# Fitting a minibinder to a bacterial acyltransferase

A surface that mixes oily side chains with charges and exposed backbone poses a chemical problem: a binder must cover the nonpolar parts without stranding polar groups away from water. This site, on an acyltransferase from Gammaproteobacteria, presented such a mixture across its strands and loops.

Target sequence, possibly one domain of the enzyme: MKGVNVSNPYNLSVGENSGLGINAYLSCVAEVSIGDRVLMGPDVMIFTSDHNWCGIDKTYFNKGMSEAPVTIEDDVWIGARAIILKGIKVGKGATIAAGSVVTKDVESMSVVGGVPAKFIKYK

Starting binder, 65 residues: MRRELIEHAYKIFKSFSKTKEYTLLDAFIFLINFYNRKIIIYELEEYLYSTGEYDLLDELKKIFA

Predicted complex (target, then binder):
Amino acid sequence: MKGVNVSNPYNLSVGENSGLGINAYLSCVAEVSIGDRVLMGPDVMIFTSDHNWCGIDKTYFNKGMSEAPVTIEDDVWIGARAIILKGIKVGKGATIAAGSVVTKDVESMSVVGGVPAKFIKYK
Amino acid sequence: MRRELIEHAYKIFKSFSKTKEYTLLDAFIFLINFYNRKIIIYELEEYLYSTGEYDLLDELKKIFA
Repeated sequence: MKGVNVSNPYNLSVGENSGLGINAYLSCVAEVSIGDRVLMGPDVMIFTSDHNWCGIDKTYFNKGMSEAPVTIEDDVWIGARAIILKGIKVGKGATIAAGSVVTKDVESMSVVGGVPAKFIKYK
Repeated sequence: MRRELIEHAYKIFKSFSKTKEYTLLDAFIFLINFYNRKIIIYELEEYLYSTGEYDLLDELKKIFA
């Protein structure tokens, strides 16, 4: 199955001419909003909540559970295997390089990449 | 195929170890749980050992032992 996995699909909106990539996984505990003309490579993951880590160490154990929406604006291109974390806004026209882990908002018309994703250039 | 996934997992975990940004640990765990946590951890341990990443290997074992 080339399936897209969407948890809680009532919290997902997808604009016109947009595609979820092969094997995309979208965890929509909070809202995920995808604008128009968004392209995704295969295996993209989007999360809207933290994972609670019991039993690792005191520092990580004290991390609370939280949810925050994700917004992907129009004309964004998301490379294969990119991971987008909770509360992230990806601005209009941005490109996320393949394999990137996005931990902060992405400015419109920018290219970001890496783990964690960093600004590379403006388009 | 599986090599590409292990290398992706390696990059995320190594970046977490360097930066101590726990959002990267979250991303690592989301990735390995989605595919296959046990297999990826096993393969990553072999990868770290074979490449001489012994400190990173110890850290991985501490968290996921």

All structures and changes in binding described here were computed, and none was checked by experiment.

At the start, the binder's first helix lay against target R81, V101 and V115, while its second reached target Y25, M45, F47, H51, W53 and L85. Each variant was made from, and compared with, the best design so far, called the template. Mutations always refer to the binder.

## L25H

L25H, in helix 2, ranked far lower, and the template kept leucine. L25 had made no consistent contact with the target, and the variant could not be placed reliably, so contacts do not explain the result. A polar ring may have disturbed the binder's own packing.

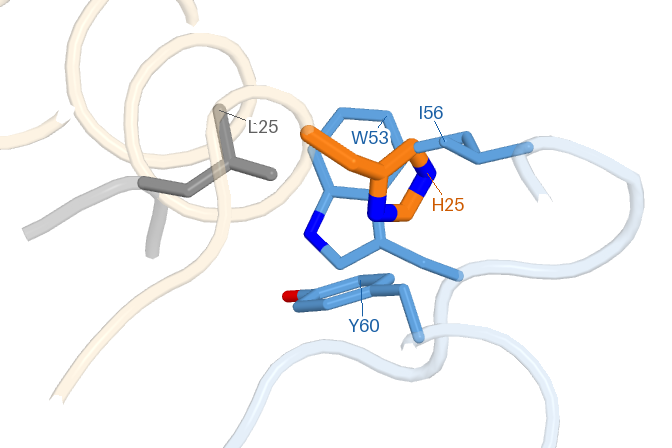
L25H overlaid on the template's pose near target W53, I56 and Y60, with the old side chain gray, the new one orange and target residues blue. These views use one predicted model apiece and draw its polar contacts as dashes; some don't hold up in repeat predictions, and the text doesn't count them.

## I29V/N33D

Predicted binding was stronger with I29V/N33D, and this helix 2 pair entered the template. I29 had rested on target W53, whereas the smaller valine met both H51 and W53. Position 33 only grazed target H51 before and after, and binder I63 lost contact with target I56. Valine may have fitted the loop better, but neither mutation was tested alone.

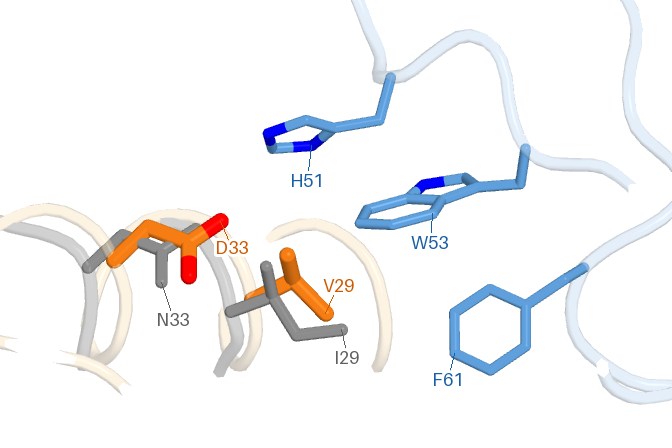
I29V/N33D beside target H51, W53 and F61.

## L25V/F30H

L25V/F30H ranked higher and was carried forward. F30, in helix 2, had lain against target F47, D50 and H51. Histidine stayed against F47 and H51 and added hydrogen bonds to the backbone of target S49 and H51, while V25 brushed target W53.

Elsewhere, binder H8 and L31 gained contact with target I83, and H8 bonded to the backbone of target G99. Binder L24 lost target V101, and D26 lost its hydrogen bond to target W53. A ring that both packs and bonds plausibly suited this loop, though the gain belonged to the pair.

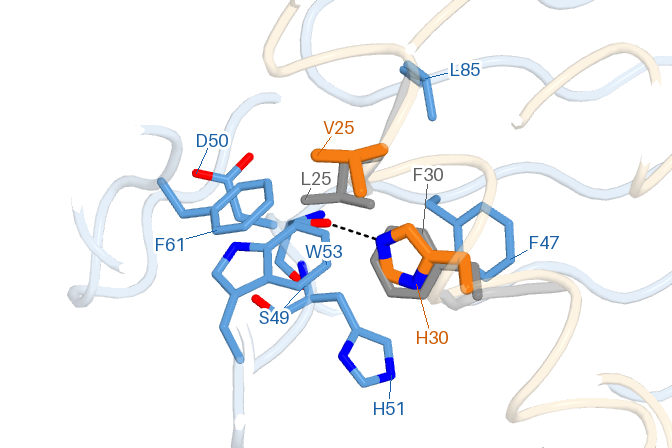
L25V/F30H with target F47, S49, D50, H51 and W53.

## D26L/F34Y

D26L/F34Y, also in helix 2, was predicted to be advantageous and became the template. D26 had bonded to the backbone of target H51 but sat near the like charge of target D50, which leucine only skimmed. Y34 preserved phenylalanine's contacts with target Y25 and M45 and added a hydrogen bond to target N5.

Binder I63 and F64 reached target W53, and L24 reached target V115, although H30 lost its bond to the target H51 backbone. Relief of repulsion, the new hydroxyl or both could have helped.

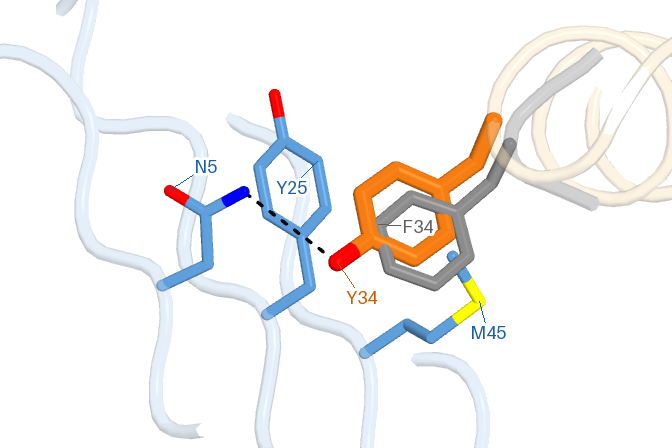
F34Y beside target N5, Y25 and M45.

## L31I

Predicted binding was far weaker with L31I, which was discarded. Either isomer touched target I83 from helix 2, but binder V29 and I63 lost target W53, and Y34 lost its bond to target N5. Isoleucine branches closer to the backbone, which may have shifted the helix and spread the damage.

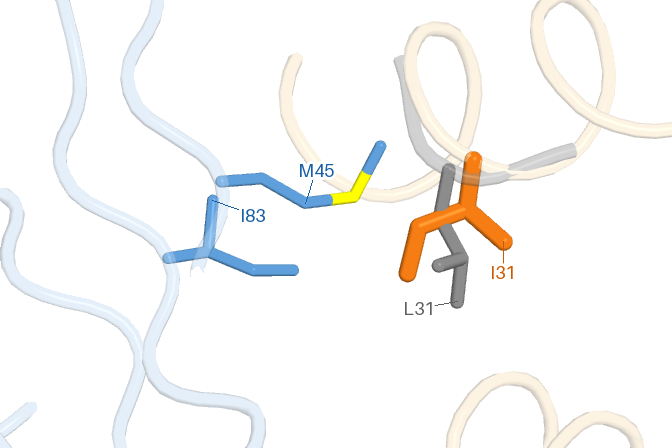
L31I near target M45 and I83.

## T23D/Y34K

T23D/Y34K ranked lower and was not kept. Early in helix 2, D23 retained threonine's contact with target T103 and added target L85. K34 still lay along target Y25 and M45 but lacked the bond to N5. Binder L26 and F64 gained contacts, while L24 and L31 lost some. A flexible, charged lysine may have been a poor substitute for a ring, though this pair alone could not show that.

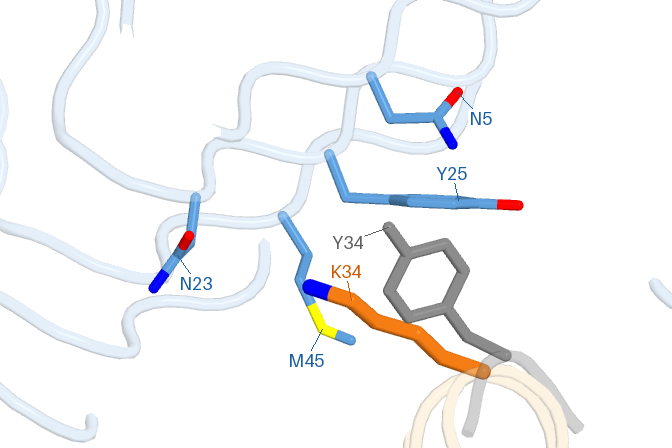
Y34K with target N5, Y25 and M45.

## T23D

On its own, T23D strengthened predicted binding and joined the template. Aspartate again touched target L85 as well as T103, while binder L26 gained target H51 and L24 lost target V115. Aspartate often stabilizes the beginning of a helix, which may have supplemented the added contact. Because the previous variant differed only by Y34K, lysine emerged as its damaging mutation.

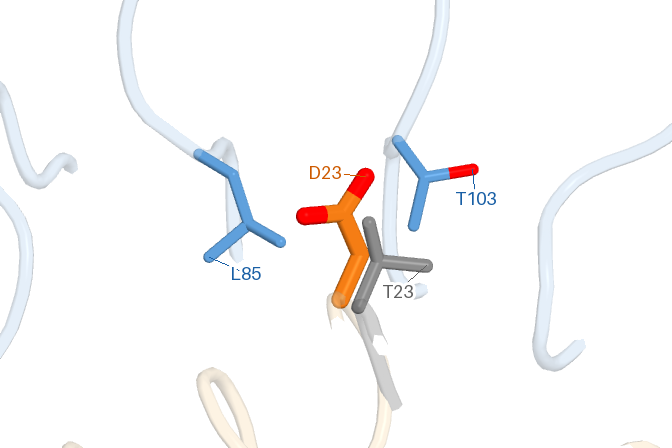
T23D beside target L85 and T103.

## Y22D/V25L

Y22D/V25L was predicted to be tolerated, ranking about level with the template, which stayed in place. In helix 2, Y22 and V25 had both leaned on target W53, the tyrosine also forming a hydrogen bond. Their replacements made only glancing contact with target Y60 and, for D22, K63. Binder L24 regained target V101, but the contacts do not clearly explain why the losses cost so little.

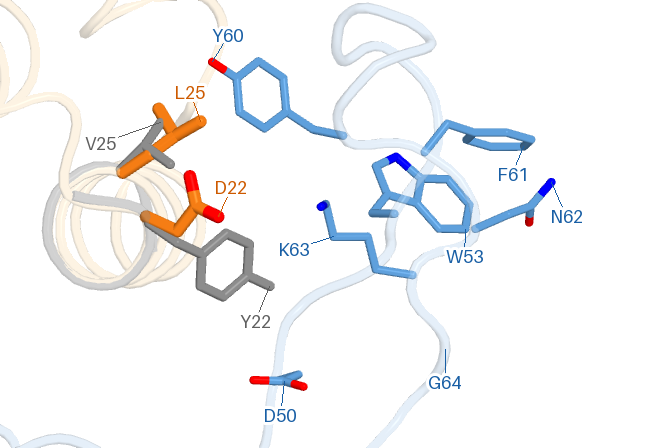
Y22D/V25L near target W53, Y60 and K63.

## Y22D/R37F

Predicted binding weakened with Y22D/R37F, so neither was adopted. D22 lay against target Y60 in place of W53. R37, in helix 3, had bonded to the backbone of target C54 and touched target I56, whereas phenylalanine found no lasting partner. Giving up both holds on this loop may have been too much.

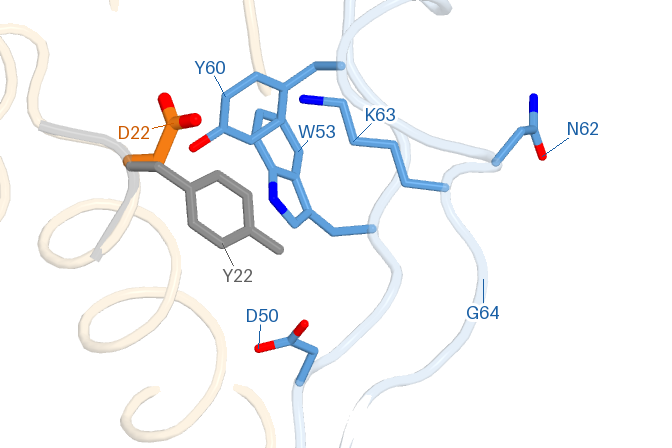
Y22D with target W53, Y60 and K63.

## D23I/I63P

D23I/I63P ranked far below the template and was dropped. D23 had contacted target L85 and T103, and the backbone of I63, in helix 4, had bonded to that of target D57. No reliable bound arrangement emerged for the variant. Proline lacks an amide hydrogen and can distort helices, but losing aspartate may also have mattered.

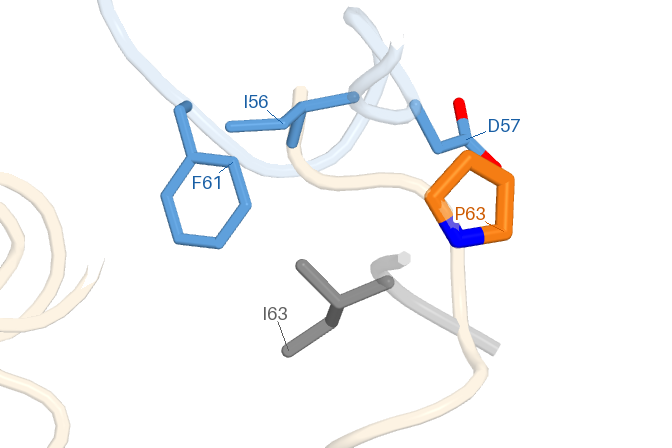
I63P overlaid on the template's pose near target I56, D57 and F61.

## H8Q/R37F

H8Q/R37F left predicted binding essentially unchanged, and the template stood. H8, in helix 1, had touched target R81 and I83 and bonded to the G99 backbone. Glutamine bonded to the target R81 backbone instead. F37 gave up arginine's contacts but this time found target W53, and binder L24 regained target V101. The new contacts may have offset those lost.

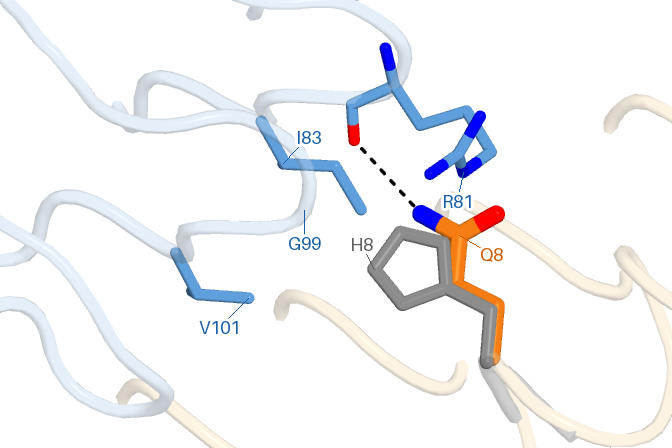
H8Q among target R81, I83, G99 and V101.

## V29Y/R37P

V29Y/R37P was predicted to be damaging and was set aside. Tyrosine kept valine's contacts with target W53 and I56 but lost H51, and proline replaced none of arginine's contacts. Binder L26 and A27 also parted from target H51 and L85, respectively. Either added bulk or a proline-induced distortion could have displaced helix 2.

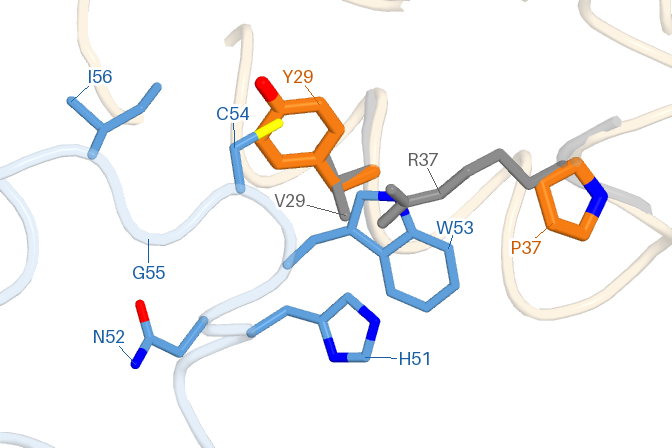
V29Y/R37P along target H51, W53, C54 and I56.

## H30W

H30W ranked lower, so histidine stayed. Tryptophan preserved the contacts with target F47, H51 and the S49 backbone and added D50, while binder L31 and Y35 reached target M45. These gains do not explain the decline. The larger ring may have fitted with strain or shielded polar groups from water.

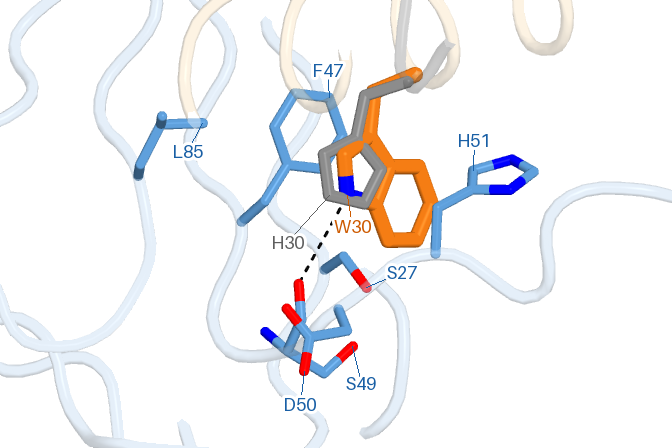
H30W among target F47, S49, D50 and H51.

## Y34L/F64W

With Y34L/F64W, predicted binding was much weaker, and the template was retained. L34 still touched target Y25 and M45 but lost the bond to N5. In the binder's terminal loop, position 64 switched from target I56 to W53. Binder L26 and A27 lost target H51 and L85, although Y22 and L31 gained contacts. Removing tyrosine plausibly hurt, as with Y34K, but the bulkier W64 could have contributed.

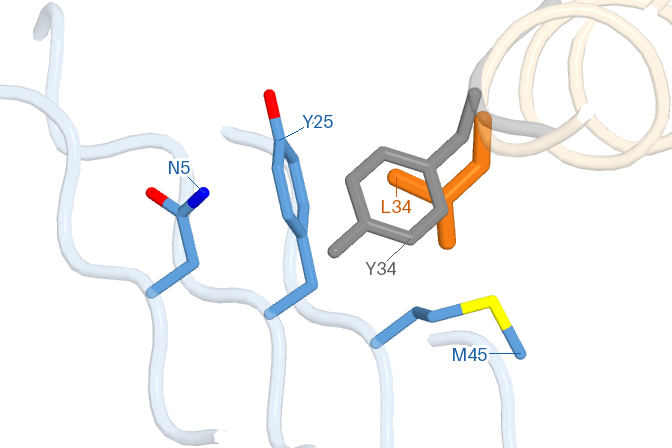
Y34L beside target N5, Y25 and M45.

## L26N

L26N ranked about the same and was not taken up. Leucine had nestled against target D50, H51 and W53. Asparagine hydrogen-bonded to target D50 and the H51 backbone, and binder H30 recovered its own bond to that backbone. Polar bonding apparently substituted for nonpolar packing.

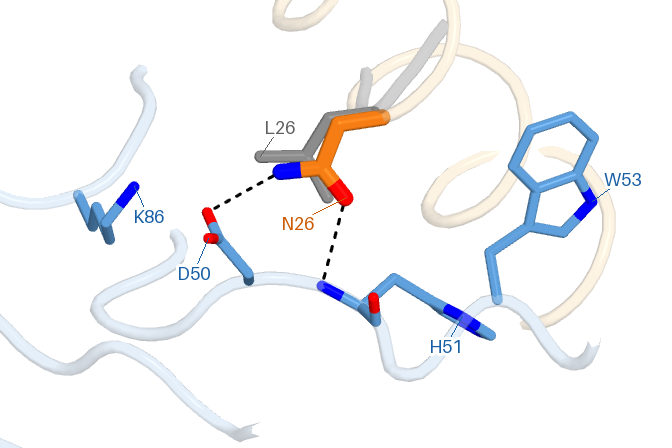
L26N with target D50, H51 and W53.

## K11V

K11V, in helix 1, made no appreciable difference to predicted binding and was not retained. Valine settled against target V115, which lysine had scarcely reached, and binder L24 gained target V101 and V115. Binder H8, however, lost its bond to the target G99 backbone, perhaps cancelling the benefit.

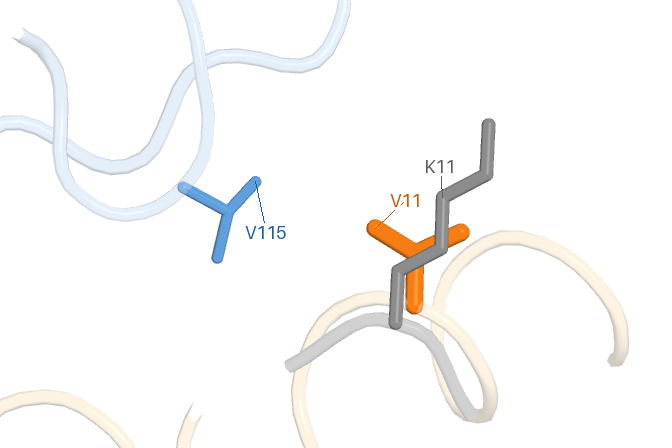
K11V beside target V115.

## The final design and what the target wants

The best design carried T23D/L25V/D26L/I29V/F30H/N33D/F34Y and ranked far higher than the start, with a confidently predicted interface.

Final sequence: MRRELIEHAYKIFKSFSKTKEYDLVLAFVHLIDYYNRKIIIYELEEYLYSTGEYDLLDELKKIFA

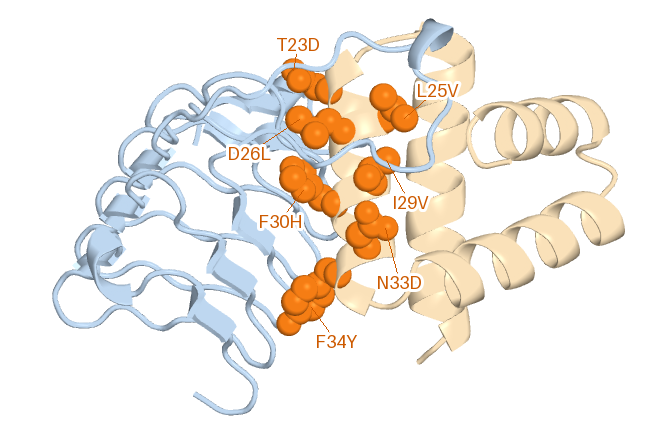
The final complex, with the target pale blue, the binder pale orange and side chains that differ from the start as orange spheres.

Helix 2 carried most of the modelled interface. Binder H8, I12 and S15 supported it along target R81, I83, V101 and V115, while binder R37, I63 and F64 held the target loop from C54 to D57.

The predictions favored binder side chains that combined packing with hydrogen bonding: histidine at 30 against target F47 and the S49 backbone, and tyrosine at 34 against target N5, Y25 and M45. They also favored aspartate at 23 and leucine at 31. Beside target D50, neutral leucine and asparagine served about equally at binder position 26. Valines at 25 and 29 met target W53, and D33 ultimately bonded to target H51, though each arrived in a paired change.

The predictions argued against histidine at 25, tryptophan at 30, isoleucine at 31 and lysine at 34. Less directly, they disfavored leucine at 34 and prolines at 37 and 63, all tested only alongside other mutations.